# Reading an antibody interface with a Methanocella DUF424 protein

The starting design is an antibody Fv set against a DUF424 domain-containing protein from Methanocella.

Starting design: VH: QVQLVQSGAEVKKPGASVKVSCKASGYGFIASSFEWVRQAPRQGLEWMGEINIAFELIRLNQKFKDRVTMTRDTSTSTVYMELSSLRSEDTAVYYCARQLLTSTDEYWGQGTLVTVSS VL: DIVMTQTPLSLSVTPGQPASISCRSSQSLVNSKGISLLYWYLHKPGQPPQLLIYEGSNRASGVPDRFSGSGSGTDFTLKISRVEAEDVGVYYCMQTFQTQNTFGGGTKVEIK

Target: MMCVYLKVYNVGEEVLVAVCDEGLLGKEFSEGEVHLKVSMAFYGDESADYDEVVSALQDATIANLVGEQSVACAVENGFADASDVIYIEGVPHVQMVCM

Structure prediction before any mutation:
């Protein structure tokens, strides 16, 4: 089912939601001049189910999502547009920004 | 309110490296993207790269290839640009710029003159 | 890489008169959402660059309404309806369509 980490940050008036697939935590990806790091300090190690991720994204003003499960959840539920998804070494990632 | 303060001017010899810092004040550091832009004497503006702080997603200008490194320190709200293997044509004013992801506002540092001379 | 070509290289303008600056890209800058990923900057002597226009036609915060951006696809124009002394500097277009952002070569605007 869902194997993701979820972390929520309240930064001033912003609600930042970080979601990554569990297998990606701590990894780095590079393709050409583009580099991505899935840092544990940012994404955390607290697992979440599908409904928890959806609920967090509803409240989010910014969301960072990395991995097939995390990104699919956001796109399927209308939080992010599939055309905004970027692939680095075959790993999808997307940022959602509201407001 | 958001301000960007860059490190002071530097004089370097060819082959050395320089690391320029850009310290942000105000809220929202993690909800920001930063860019580095330089201008050499009698030249136009040149984009060097961008770092999205939360993603730690970095895009670099291919011209610099392996010579440029961009990093950030969230505990001090500071971004860094390091340019290695300096050449005389790297003499320029280096600017950092901050874009808050939830607004269209863009903020610029004061610039840092790096002089490369033998 | 997308090449950005600006014309003219310089303009000498009488105060109060209009100015028009052209930026042409080697390929379309319109993304899948119909947004032009084209930006205009002003670099005044002794100051950092400042953003004037984002996404083709939107004025940045604090930018006077005498500045306007227009165009689509590969051809973009920055217009200043009435040039003032404070508008002196070098104007740059920049694209963000690719992972490699590029500036145009610049257009110097001077007062006669």

All structures and binding changes here are computed predictions, not measurements. Numbering runs sequentially along each chain. Binder residues carry the label VH or VL, and unlabelled residues belong to the target.

CDR-H2 and the adjoining framework lie along a target strand, with VH Glu56, VH Ile58 and VH Leu60 pairing backbone to backbone with Lys37, His35 and Glu33. Nearby, VH Phe55 and VH Leu57 rest against Leu36 and His93. In CDR-H3, VH Thr102 hydrogen-bonds to Glu14, while in CDR-L1, VL Lys33 forms a salt bridge with Asp84.

Each trial is compared with the reference, the best design so far.

## The heavy-chain loops

Trial 1. If VH I58T were adopted, would it be worth keeping?

Result: Not especially; predicted binding barely changes, and the reference stands. The smaller threonine gives up isoleucine's packing against His35 but keeps the backbone hydrogen bond, suggesting that this packing is dispensable.

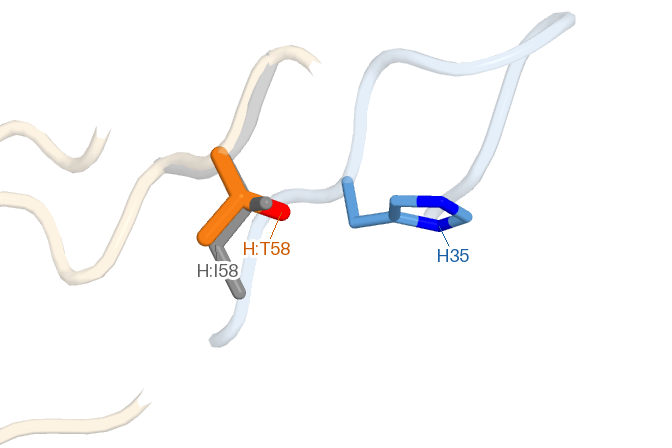
VH I58T beside target His35, with the old side chain gray, the new one orange and the target blue. Throughout, dashed lines are the polar contacts of just the one model drawn; the discussion ignores those that don't recur across predictions.

Trial 2. For VH L57Y, in which direction, if any, does binding move?

Result: Downward; modelled binding deteriorates, so leucine stays. Tyrosine meets Gln95 instead of Leu36 and His93. Neighboring contacts rearrange, and VH Asn52 loses its hydrogen bond to Gln95. The larger ring probably fits poorly where leucine sits.

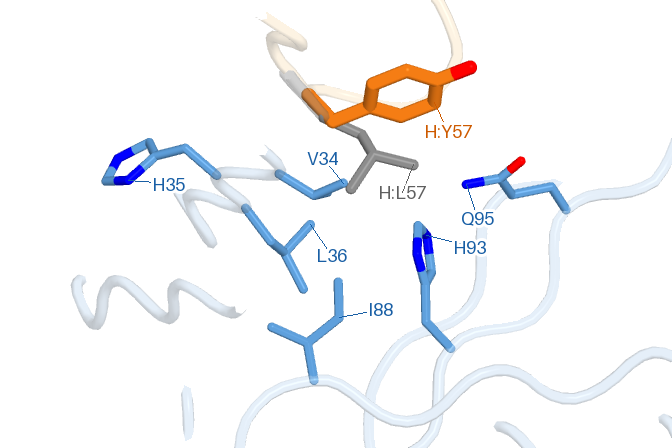
VH L57Y with target Leu36, His93 and Gln95.

Trial 3. Is it true that VH T102M would leave binding unaffected?

Result: No, predicted binding drops sharply, and the substitution is discarded. Threonine touches Glu14 and Ile62, hydrogen-bonding to the former. Methionine is longer and has no hydroxyl, which may matter, but the variant cannot be placed reliably enough to tell.

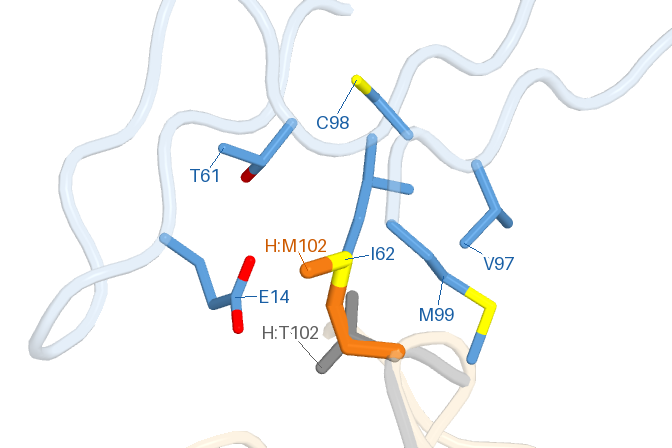
VH T102M with target Glu14, Ile62 and Val97.

Trial 4. What would you expect if VH L101F were applied?

Result: Expect weaker binding, most likely; leucine is retained. It only grazes Gln95 and Val97, and the phenylalanine variant has no dependable modelled position, so the contacts leave the loss unexplained.

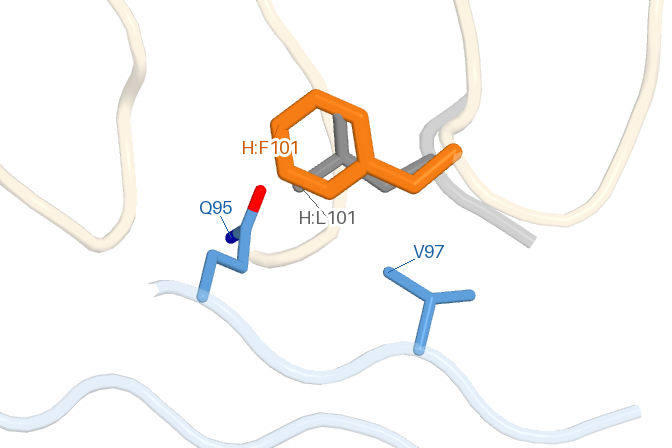
VH L101F near target Gln95 and Val97.

Trial 5. Would VH A31S be worth keeping for binding purposes?

Result: Not especially; computed binding hardly moves, and alanine stays. This CDR-H1 residue brushes Ile62. Serine also skims Glu14, but its hydroxyl gains no hydrogen bond to the target.

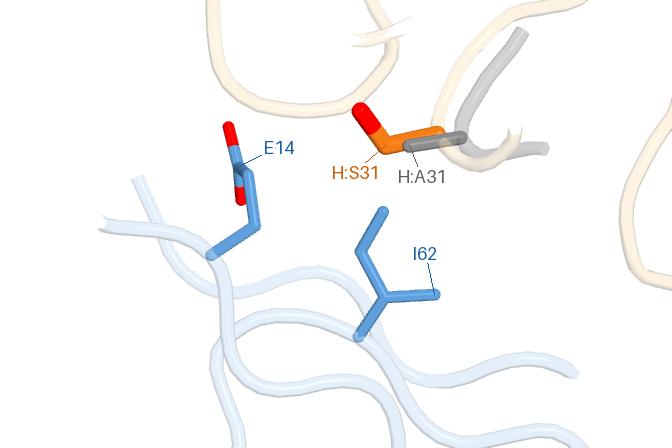
VH A31S near target Glu14 and Ile62.

## CDR-L1 and the CDR-H2 turn

Trial 6. Which way, if at all, does VL K33L shift binding?

Result: Steeply downward in the prediction, so lysine remains. It lies against Asp81 and pairs with Asp84, an acidic patch whose charge leucine cannot complement. Losing that pairing is a plausible cause, although the variant's placement is uncertain.

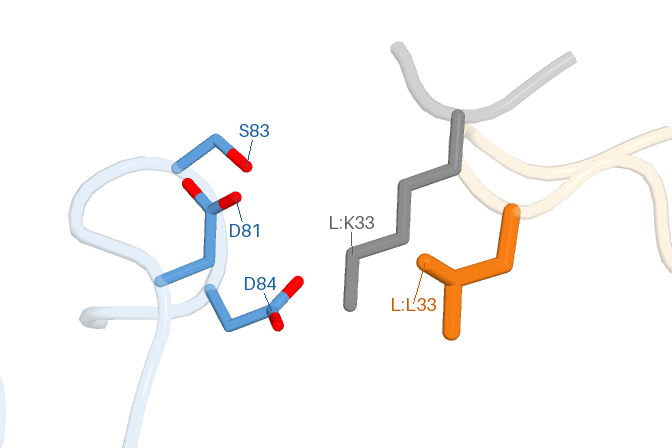
VL K33L with target Asp81, Ser83 and Asp84.

Trial 7. Is it true that VH F55P would leave binding unaffected?

Result: No, predicted binding rises greatly, and this variant becomes the reference. Proline keeps phenylalanine's contacts with Leu36, Asn64 and His93, while exchanging Val66, Val94 and Gln95 for the helix residues Phe42 and Tyr43. The gain comes despite losing the hydrogen bond from VH Asn52 to Gln95. Proline's compact ring may suit this aromatic surface, and its restricted backbone may steady the turn.

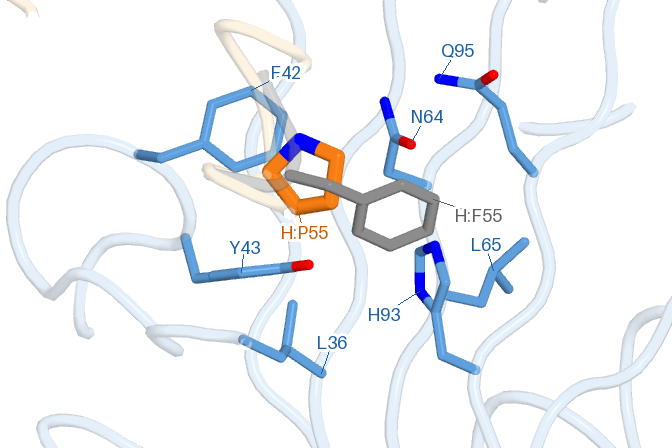
VH F55P among target Leu36, Phe42, Tyr43, Asn64 and His93.

## CDR-H3 and CDR-L3

Trial 8. What would you expect from VH L101R?

Result: Expect much weaker binding; the reference keeps leucine. Where leucine lightly touches Ile62, Gln95, Val97 and Met99, arginine presses against Ile62 and hydrogen-bonds to Gln95. These closer contacts do not explain the loss. One possibility is the cost of fitting a long, charged side chain against a largely nonpolar surface.

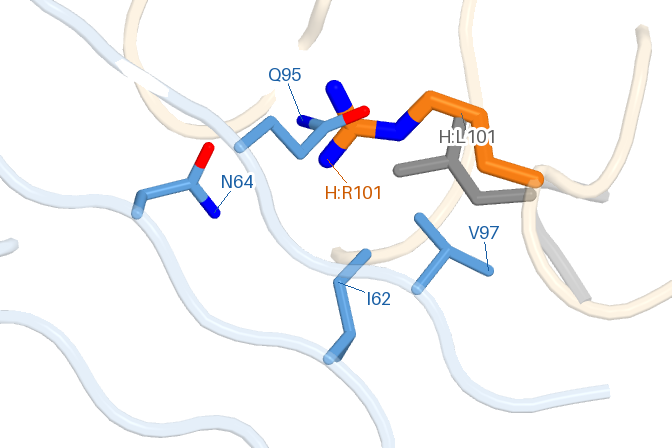
VH L101R with target Ile62, Asn64, Gln95 and Val97.

Trial 9. If VL T99F were adopted, would it be worth keeping?

Result: Not especially; modelled binding is about the same, so threonine stays. Phenylalanine preserves the contact with Val34 and also reaches Glu33, with no evident benefit from the extra surface.

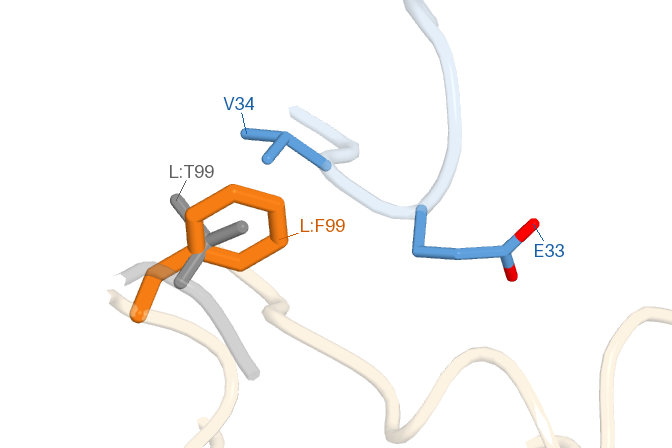
VL T99F beside target Glu33 and Val34.

Trial 10. For VH T102R, what is the direction of any change in binding?

Result: Upward; predicted binding improves, and arginine joins VH Pro55 in the reference. Threonine's hydrogen bond to Glu14 becomes a salt bridge. Arginine still meets Ile62, extends to Thr61 and Val97, and hydrogen-bonds to the Cys98 backbone. VL Ser32 also gains a hydrogen bond to Ser83. Reach and positive charge plausibly help in this setting.

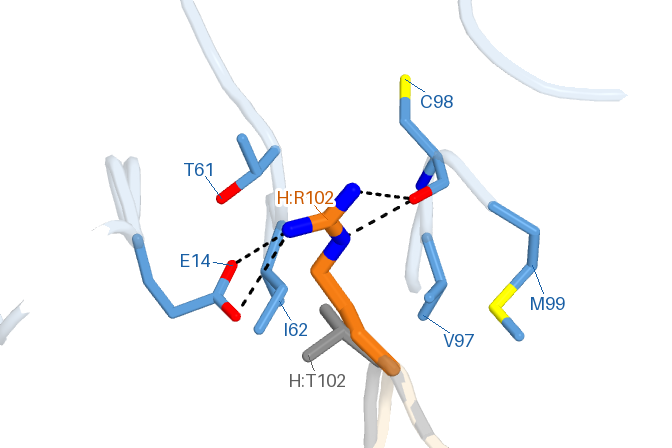
VH T102R with target Glu14, Thr61, Ile62, Val97 and Cys98.

Trial 11. Would VH R102I leave binding unaffected?

Result: No, computed binding falls a long way, so arginine is kept. Isoleucine retains only the packing against Glu14 and Ile62. The salt bridge and the Cys98 bond disappear, as does the bond from VL Ser32 to Ser83. A bulky nonpolar group may be a poor neighbor for the Glu14 carboxylate.

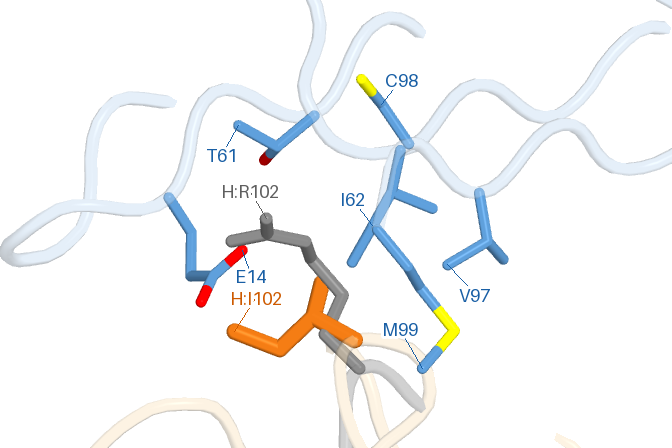
VH R102I with target Glu14, Ile62 and Cys98.

## Around Phe42 and Val34

Trial 12. What would you expect if VH A54G were applied?

Result: Expect stronger binding, probably; glycine enters the reference. Without alanine's methyl group, contact with Phe42 becomes faint. VH Asn52 recovers its hydrogen bond to Gln95 and VH Arg102 settles against Cys98, while VH Pro55 leaves Leu36 and Tyr43. Glycine's backbone freedom may let the turn adjust beside the rigid proline.

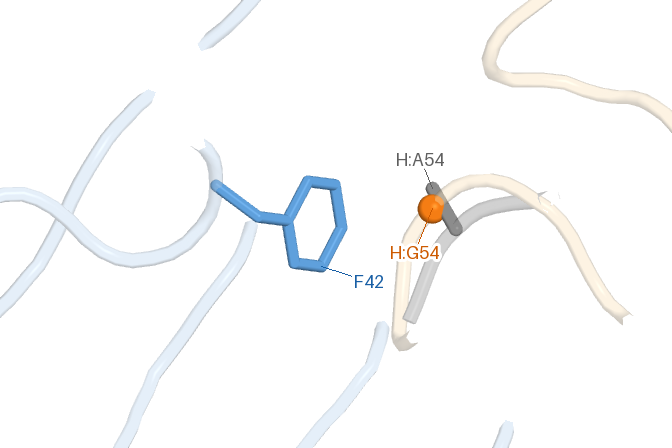
VH A54G beside target Phe42.

Trial 13. Would VL T99D be worth adopting?

Result: Not especially; predicted binding barely changes, and the reference stands. Aspartate touches Val34 as threonine does. Elsewhere, VH Ile30 loses its packing with Val11, and VH Arg102 with Cys98, at no apparent cost.

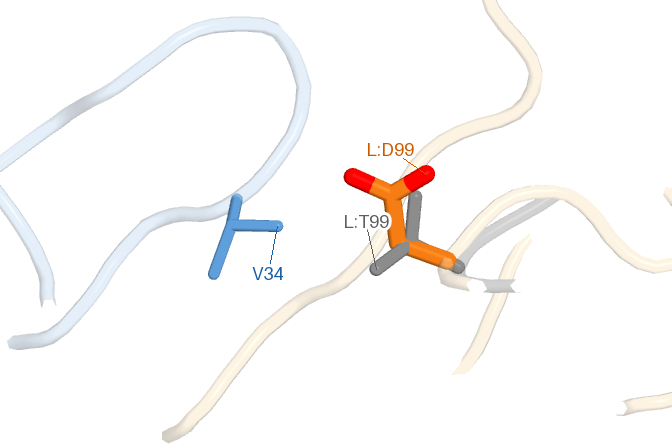
VL T99D beside target Val34.

Trial 14. In which direction, if any, does VH P55I move binding?

Result: Downward; modelled binding deteriorates badly, so proline stays. Isoleucine holds Asn64 and His93 but loses Phe42, and VH Arg102 no longer packs against Cys98. A new salt bridge from VH Glu56 to Lys37 does not compensate. With both phenylalanine and isoleucine far behind proline, shape or backbone restraint seems more important than hydrophobicity alone.

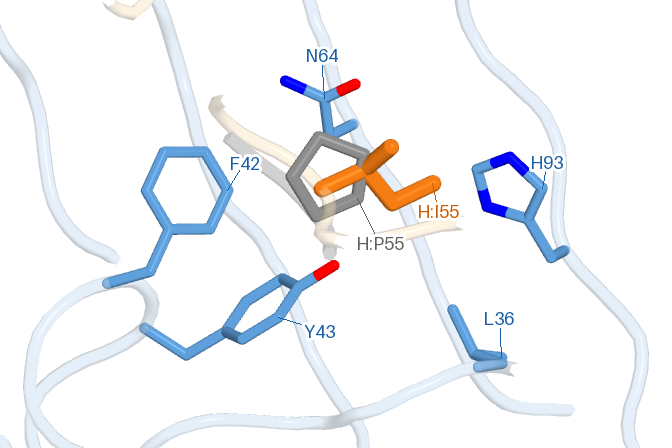
VH P55I with target Phe42, Asn64 and His93.

## Around Glu14 and His35

Trial 15. Is it true that VH R102T would leave binding unaffected?

Result: Yes, essentially unaffected in the prediction; arginine remains. Threonine gives up the salt bridge and the reach to Thr61, Val97 and Cys98, but hydrogen-bonds to Glu14 and touches Ile62. VH Ile30 shifts from Val11 and Leu16 to Phe42. Arginine's advantage in trial 10 may depend on its surroundings, since the reference now carries VH Gly54.

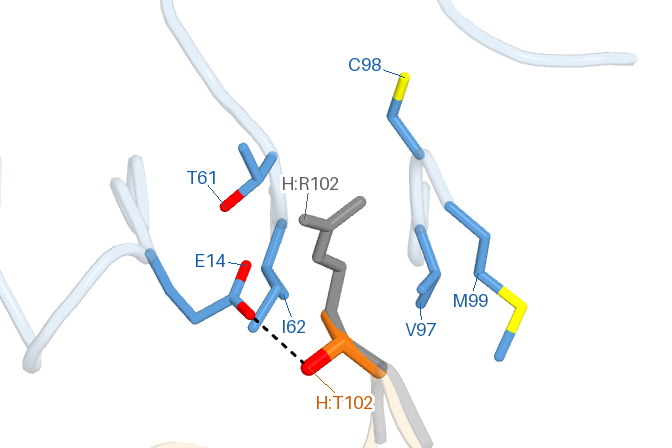
VH R102T with target Glu14, Thr61, Ile62 and Cys98.

Trial 16. What would you expect from VH I58D?

Result: Weaker binding is expected, and isoleucine is retained. Aspartate keeps the backbone bond to His35 and loses the packing, but threonine does the same without penalty in trial 1. The cause may instead be the negative charge or changes elsewhere: VH Asn52 loses its Gln95 bond, and VH Ile30 trades Val11 and Leu16 for Phe42.

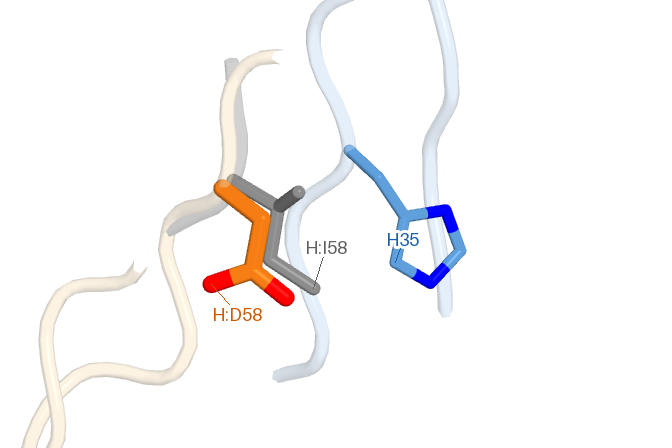
VH I58D beside target His35.

Trial 17. If VH R102P were adopted, would it be worth keeping?

Result: Not especially; computed binding is about level, so arginine stays. Of arginine's contacts, proline retains only packing against Glu14. VH Leu101 now rests on Val97, and VH Ile30 again moves from Val11 and Leu16 to Phe42, which may compensate. The salt bridge appears dispensable in this reference.

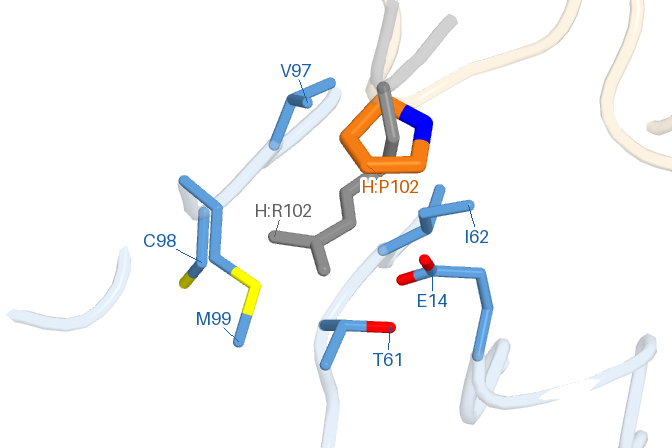
VH R102P with target Glu14, Ile62 and Val97.

## The whole interface

The best design combines VH F55P + A54G + T102R. It is predicted to bind far better than the start, with a confidently modelled interface.

Final design: VH: QVQLVQSGAEVKKPGASVKVSCKASGYGFIASSFEWVRQAPRQGLEWMGEINIGPELIRLNQKFKDRVTMTRDTSTSTVYMELSSLRSEDTAVYYCARQLLRSTDEYWGQGTLVTVSS VL: DIVMTQTPLSLSVTPGQPASISCRSSQSLVNSKGISLLYWYLHKPGQPPQLLIYEGSNRASGVPDRFSGSGSGTDFTLKISRVEAEDVGVYYCMQTFQTQNTFGGGTKVEIK

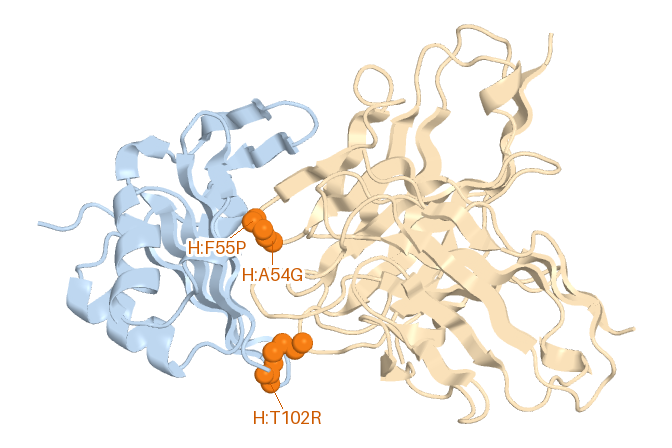
The final complex, with the target pale blue, the binder pale orange and side chains that differ from the start as orange spheres.

The predictions favor a binder that pairs its backbone with the target from Glu33 to Lys37 and presents a compact turn to Phe42, Asn64 and His93. Proline at VH 55 brings the largest gain, and glycine at VH 54 adds to it. They also favor leucine at VH 57 against Leu36, leucine at VH 101 near Ile62, and a positively charged lysine at VL 33 facing Asp84.

At VH 102, beside Glu14, arginine is favored, though threonine and proline do about as well once VH Gly54 is present. VH 58 accepts isoleucine or threonine, VH 31 accepts alanine or serine, and VL 99 tolerates both aromatic and acidic replacements.

The choices to avoid, by these predictions, are methionine or isoleucine at VH 102, phenylalanine or isoleucine at VH 55, tyrosine at VH 57, aspartate at VH 58, the larger phenylalanine or arginine at VH 101, and uncharged leucine at VL 33.